Researcher: The target is the nucleoid-associated protein YbaB from Mycobacteriaceae, possibly just one domain of it, and the binder is a nanobody.

Target sequence: MSEVDEVLRENLSPKALGVLQTARAVQAAGAELSDAVAAVREDACSPEGDVWACADGQGFLTALMIDDAAMSRYTVEELEDVISDALVDASGRGQAAGEAVLGKLDEKIKDLDLSSLDS

Starting design: QVQLQESGGGLVQAGGSLRLSCAASGRTDSIFYMGWFRQAPGKEREFVAAIMWEVGLTYDADSVKGRFAISRDNAKNTVYLQMNSLKPEDTAVYYCAAMRGFYRDFTVENFDYWGQGTQVTVSS

Here is the predicted structure of the unmutated complex.
């Protein structure tokens, strides 16, 4: 239910309405893209299984877990390296998954009828 | 010390569905992953699905992807395996398992606690 849609249908030519509807479909696809990328979660763990990191589709950290055993297993410098490696790995996996989402949505956009824009 | 109790197994027709449950008790605050493995006669135990307890990330074996769904109920310390579109090749004993460590490699060696198993039989 949209009063704006009713007004636009009553006041726009068929060509202009077709262009508007195509633009709205592109906008909706873009919103789905943003949501899907934000919903990506990719994780990585350290070789000893004592550090775990998770990142989203932009590669931003969403969670980090460090087992208590890591605090006694590593020097401070070693722990920093282990954490950094897990973060970088998770971030890279997240970015790759986010790029895959872009590829799928790009295919969806190509399925949209853009003929109304070519007139 | 963690105890795992499976339920929900049984006989089902091909194309049907079953829901397995696994209730965890004891020191469950140390569990990072819970999951399911299965073992068909004459085969090795294989990974089916896992869920990361804190965040709820799920992991599925390729052979069940799209057909099985793992979920959790935090209040009951229980994980579920919803099995849809069952095939005769899904026939196996299904084991619940729990991992304390953060190992991303879901092998039998990395899981610390095991249930006794529940039989799932899919008839054609």
């Amino acid at each position: 239910m949209s009063e704006v849609d009713e007004v636009l249908r009553e006041n726009l030519s068929p060509k202009a309405l077709g262009v508007l509807q195509t633009a709205r479909a592109v906008q909706a696809a873009g919103a789905e893209l943003s949501d899907a990328v934000a919903a990506v979660r990719e994780d990585a763990c350290s070789p000893e299984g004592d550090v775990w990191a998770c990142a989203d589709g932009q590669g931003f950290l969403t969670a980090l877990m460090i087992d208590d055993a890591a605090m006694s297993r590593y020097t401070v410098e070693e722990l920093e390296d282990v954490i950094s490696d897990a973060l970088v790995d998770a971030s890279g996996r997240g970015q790759a998954a986010g790029e895959a989402v872009l590829g799928k949505l790009d295919e969806k956009i190509k399925d949209l009828d853009l003929s109304s824009l070519d007139s | 010390q963690v105890q795992l109790q499976e339920s929900g197994g049984g006989l089902v027709q091909a194309g049907g569905s079953l829901r397995l449950s696994c209730a965890a008790s004891g020191r469950t605050d140390s569990i990072f992953y819970m999951g399911w493995f299965r073992q068909a006669p004459g085969k090795e135990r294989e990974f089916v699905a896992a869920i990361m307890w804190e965040v709820g990330l799920t992991y599925d074996a390729d052979s069940v992807k799209g057909r099985f769904a793992i979920s959790r109920d935090n209040a009951k310390n229980t994980v579920y395996l919803q099995m849809n579109s069952l095939k005769p090749e899904d026939t196996a004993v299904y084991y619940c398992a729990a991992m304390r460590g953060f190992y991303r490699d879901f092998t039998v060696e990395n899981f610390d606690y095991w249930g006794q198993g529940t039989q799932v039989t899919v008839s054609s």

Where is the site?

Modeller: It spans the target strands carrying D43, W52 and M65, plus neighbouring loops, and all three CDRs reach it. Numbering is sequential along each chain, without an antibody scheme. All structures and effects on binding here are computed, not measured.

Researcher: Is V55W, in the binder's CDR2, expected to enhance or reduce affinity?

Modeller: Expected to do neither. Valine rests against the target's W52. Tryptophan also reaches A63 and M65, but the binder's L57 loses touch with W52, perhaps cancelling the benefit. The starting design remains the current lead.

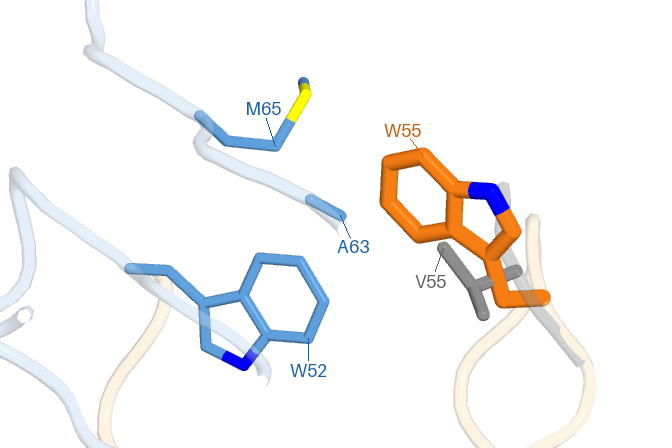
V55W beside target W52, A63 and M65, with the old side chain gray, the new one orange and target residues blue. The close-ups each come from a single predicted structure, whose polar contacts are dashed; only those that persist from model to model count as bonds in the text.

Researcher: Would F102N with Y103Q, in CDR3, be a gain or a loss?

Modeller: A predicted loss. F102 covers the target's G49 to W52 and M65 to D67, with a backbone hydrogen bond to G49, while Y103 hydrogen-bonds to the backbone of E48. With two amides replacing the rings, the variant cannot be placed reliably. Lost nonpolar surface is a plausible cause.

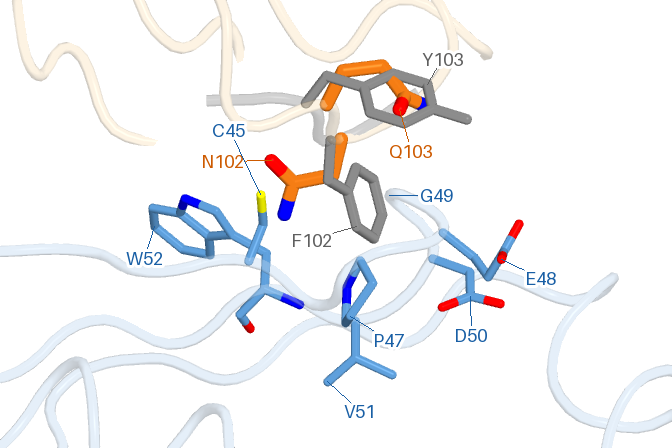
F102N and Y103Q overlaid on the earlier pose, near target E48, G49 and W52.

Researcher: True or false: M52N in CDR2 with F102L would favor binding.

Modeller: True, as predicted. The binder's N52 touches the target's W52, as methionine does. L102 keeps the nonpolar contacts with V51, W52 and M65 but gives up I66, D67 and the G49 hydrogen bond, and the binder's L57 leaves W52. The contacts don't explain the gain, and neither replacement can claim it alone. Both enter the current lead.

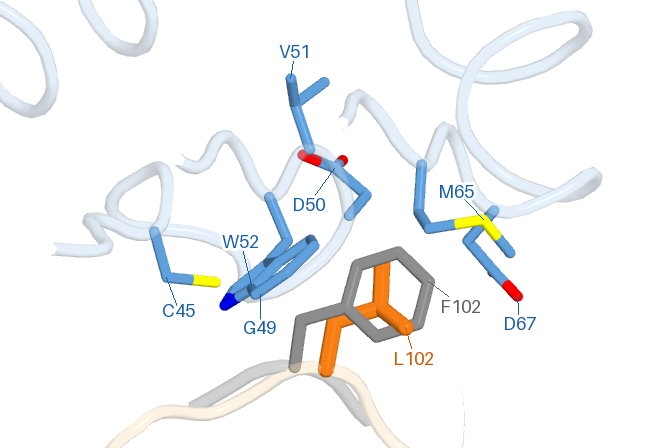
F102L beside target V51, W52 and M65.

Researcher: Does F32V, in CDR1, enhance binding?

Modeller: No, predicted binding falls. Phenylalanine lies against the target's W52 and M65, whereas valine only grazes M65, probably being too short to span them.

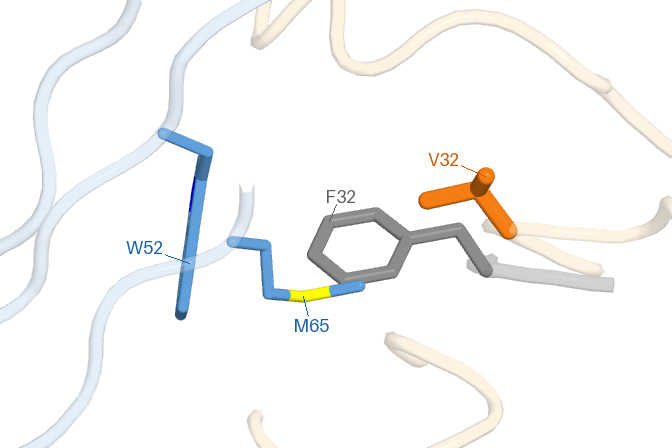
F32V beside target W52 and M65.

Researcher: Does L57N with Y59F, in CDR2, leave binding unchanged?

Modeller: No, computed binding drops sharply. L57 leans on the target's R41 and D43, and Y59 hydrogen-bonds to D43. The variant has no dependable placement. Phenylalanine lacks the hydroxyl for that bond, though either replacement could contribute.

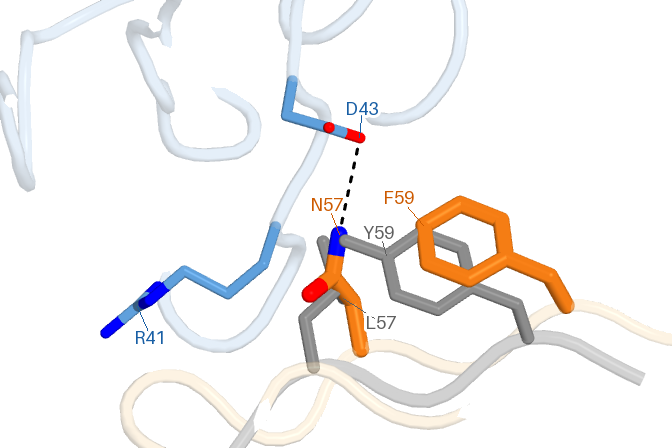
L57N and Y59F near target R41 and D43.

Researcher: Should F32R with L57N raise or lower affinity?

Modeller: Neither, by prediction, so the current lead stands. R32 trades the target's W52 and M65 for a salt bridge with D67, and position 57 shifts from R41 and D43 to W52. L57N is tolerable in this pairing, which casts suspicion on Y59F in the previous variant, unless R32 is compensating.

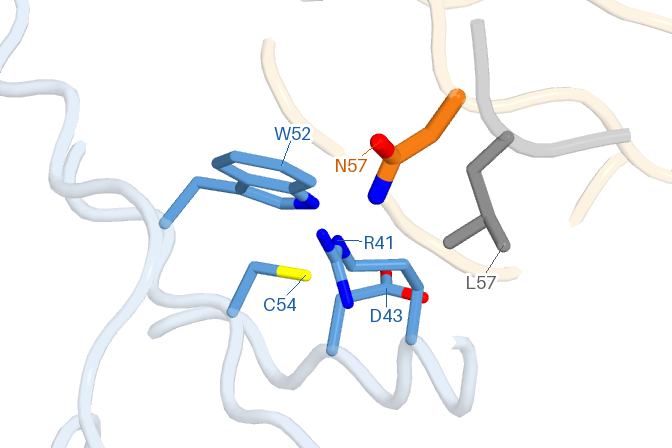
L57N near target R41, D43 and W52.

Researcher: Is N52F with E54Y, in CDR2, a gain or a loss?

Modeller: A modelled loss. The binder's F52 adds the target's M65 to its W52 contact, and Y54 settles against M65, which glutamate only brushes. However, the binder's F32 loses W52, so the new rings may crowd an existing contact.

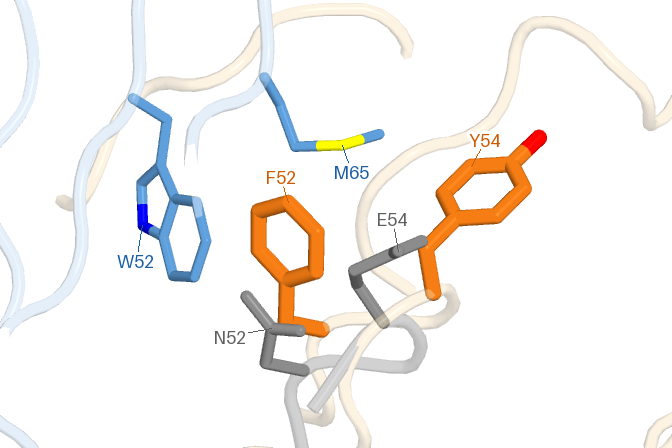
N52F and E54Y beside target W52 and M65.

Researcher: True or false: L57R with L102T would favor binding.

Modeller: False; it is predicted to disfavor binding strongly, with no trustworthy pose. Arginine puts positive charge where leucine meets the target's R41 and D43, and threonine offers V51, W52 and M65 less nonpolar surface. Either could be responsible.

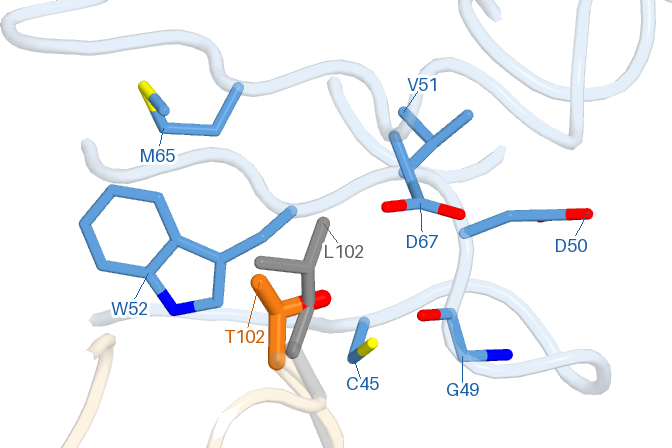
L102T overlaid on the earlier pose, near target V51, W52 and M65.

Researcher: Does the L57E variant improve binding?

Modeller: No, predicted binding is much weaker, and the pose becomes uncertain. Glutamate replaces leucine's neutral contact with the target's R41 and D43, and it is likely repelled by D43 and neighbouring E42.

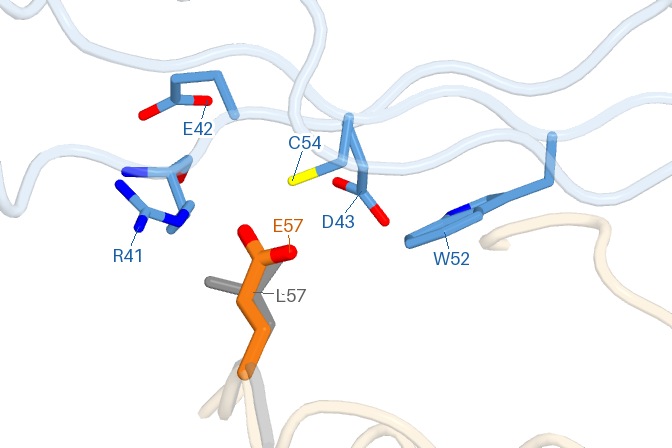
L57E overlaid on the earlier pose, near target R41, E42 and D43.

Researcher: Is binding unchanged by L57Q with L102Y?

Modeller: No, it is expected to go down. Q57 hydrogen-bonds to the backbone of the target's R41 but leaves D43. Y102 keeps leucine's contacts and adds I66, D67 and the G49 backbone bond. These richer contacts don't account for the decline.

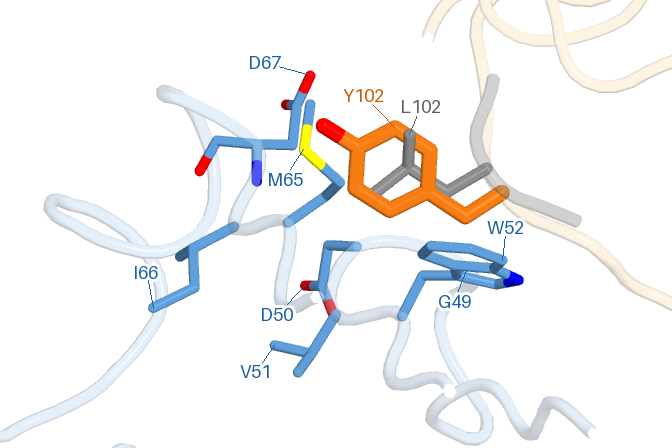
L102Y beside target G49, W52, M65 and D67.

Researcher: Is L102A expected to be affinity-enhancing or affinity-reducing?

Modeller: Expected to be reducing, and the binder's position becomes unclear. A methyl group probably cannot fill the space leucine occupies against the target's V51, W52 and M65.

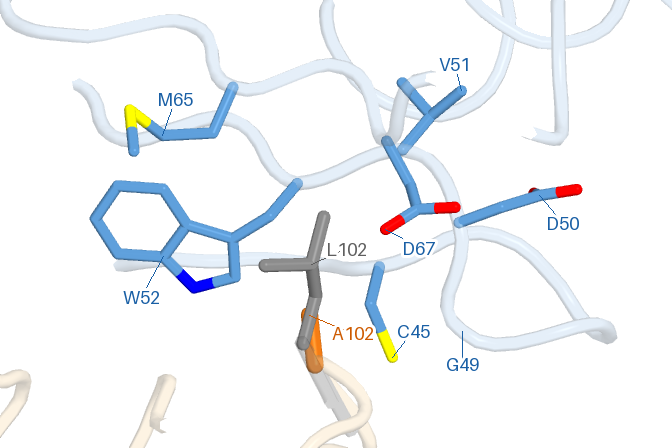
L102A near target V51, W52 and M65.

Researcher: Would E54L be a gain or a loss?

Modeller: A predicted gain. Glutamate hardly reaches the target's M65, while leucine sits against W52. A nonpolar side chain of this shape seems to suit the indole ring better than a charge does. E54L joins the current lead.

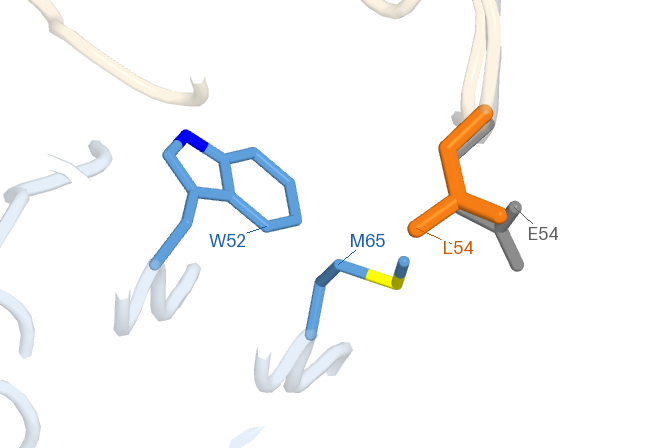
E54L beside target W52 and M65.

Researcher: True or false: R100D, in CDR3, would favor binding.

Modeller: False; predicted binding is about the same. Neither side chain touches the target consistently, which may be why reversing the charge matters little. The binder's R104 swaps some contact with the target's D43 for C45. R100 stays.

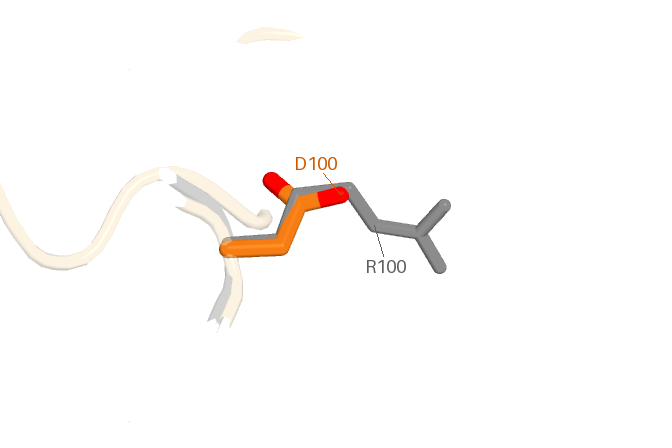
R100D, with no target residue close enough to draw.

Researcher: Does Y103P enhance binding?

Modeller: No, it greatly reduces modelled binding, leaving no credible pose. Tyrosine touches the target's E48 and G49 and hydrogen-bonds to the E48 backbone. Proline cannot reproduce that, and it also constrains the main chain, possibly distorting CDR3 between L102 and R104.

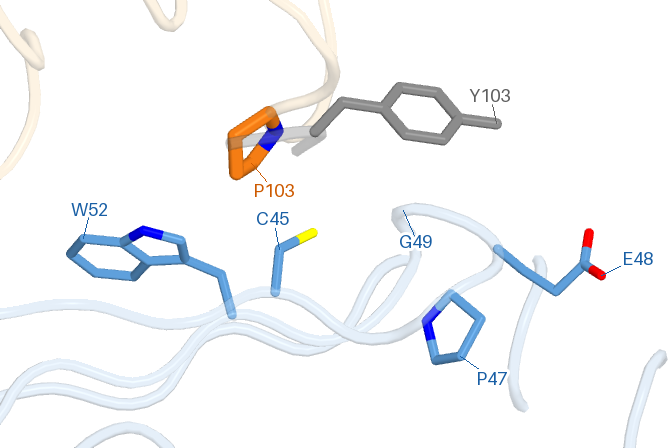
Y103P near target E48 and G49.

Researcher: Does L54I with L102F leave binding as it is?

Modeller: No, predicted binding goes down. F102 adds the target's I66 and D67 and retains the G49 backbone bond, which L102 also makes in the current lead. But position 54 and the binder's N52 both lose the target's W52, and R104 loses some contact with D43. Isoleucine's branching may fit poorly, or the ring may shift the binder.

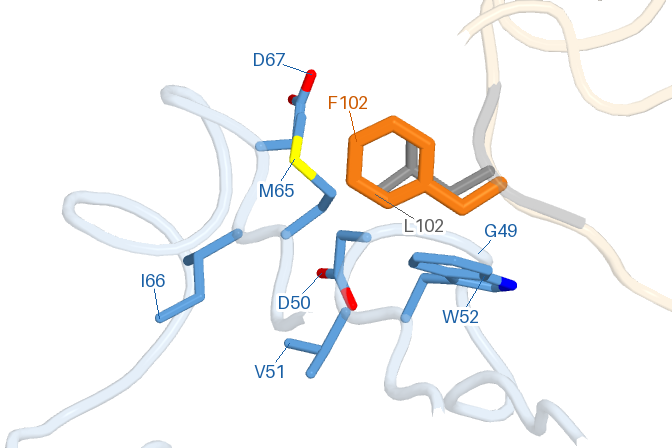
L102F beside target W52, M65, I66 and D67.

Researcher: Should F32N with Y103S strengthen or weaken affinity?

Modeller: It is expected to weaken it. N32 keeps the target's M65 but loses W52. S103 gives up the E48 hydrogen bond and only skims C45 and G49. The binder's L54 also moves from W52 to M65, and L102 loses contact with G49. Thinner coverage of W52 may be the cost.

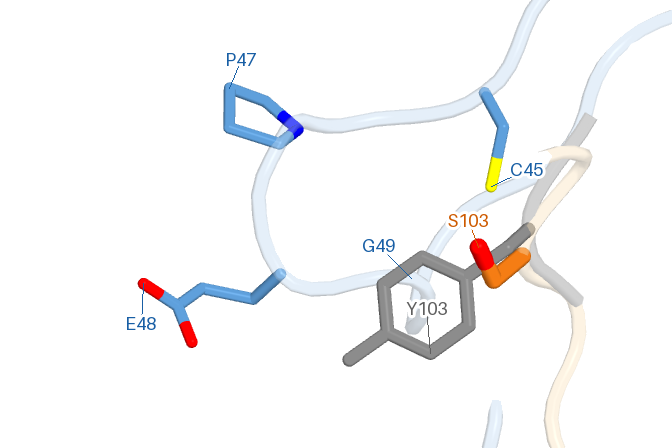
Y103S near target C45, E48 and G49.

Researcher: Is M99A with Y103S, both in CDR3, a gain or a loss?

Modeller: A computed gain. Position 99 has no lasting target contact either way, and S103 again gives up E48. L102 leaves the target's G49, backbone bond included, and reaches I66 and D67. L54 adds M65, while the binder's Y33 loses a hydrogen bond to W52. CDR3 may be settling differently, though neither replacement is isolated. Both enter the current lead. Since serine is acceptable here, F32N looks the likelier liability in the previous variant.

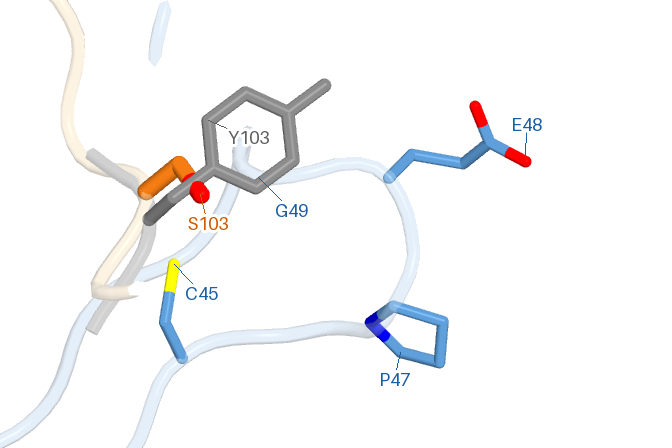
Y103S beside target C45, P47, E48 and G49.

Researcher: True or false: L57K with R104W, in CDR3, would favor binding.

Modeller: False; the prediction is weaker binding. K57 leaves the target's R41 and forms salt bridges with E42 and D43, while the binder's V55 gains R41 and C54. W104 lies against D43, A44, C45 and R93. It removes arginine's like-charge pairing with R93, but also its salt bridge and hydrogen bond to D43, which may outweigh the additions.

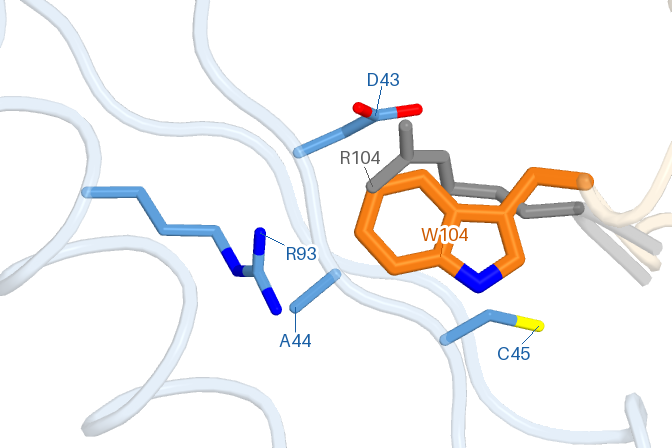
R104W beside target D43, A44, C45 and R93.

Researcher: Which design is best overall?

Modeller: The one carrying M52N, E54L, M99A, F102L and Y103S. It is predicted to bind far better than the start, with moderate confidence in its interface.

Final design: QVQLQESGGGLVQAGGSLRLSCAASGRTDSIFYMGWFRQAPGKEREFVAAINWLVGLTYDADSVKGRFAISRDNAKNTVYLQMNSLKPEDTAVYYCAAARGLSRDFTVENFDYWGQGTQVTVSS

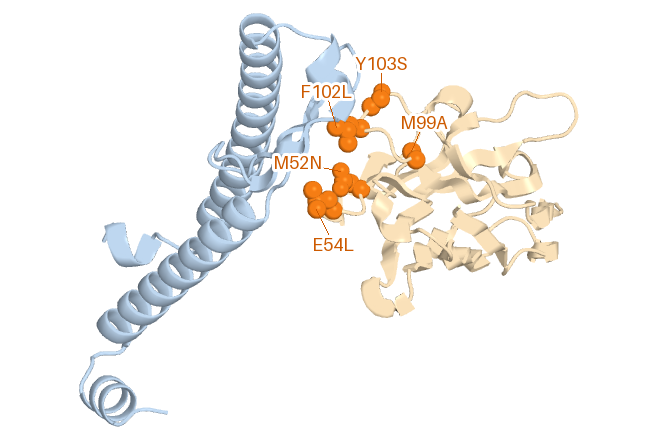
The final complex, with the target pale blue, the binder pale orange and changed side chains as orange spheres.

Researcher: What does this target want from a binder?

Modeller: The predictions favor mostly nonpolar coverage of the target's W52 and M65 by the binder's F32, L54 and L102, with N52 and V55 also touching W52. Around the target's D43, they favor leucine at 57, a hydrogen-bonding tyrosine at 59 and a salt-bridging arginine at 104, although the evidence for the last two comes from paired replacements.

They argue against valine at 32, glutamate at 57, alanine at 102 and proline at 103, whereas serine at 103 works alongside A99. Extra rings in CDR2 bring no predicted benefit, and variants that return a ring to 102 fare worse, so a larger contact area alone is a poor guide.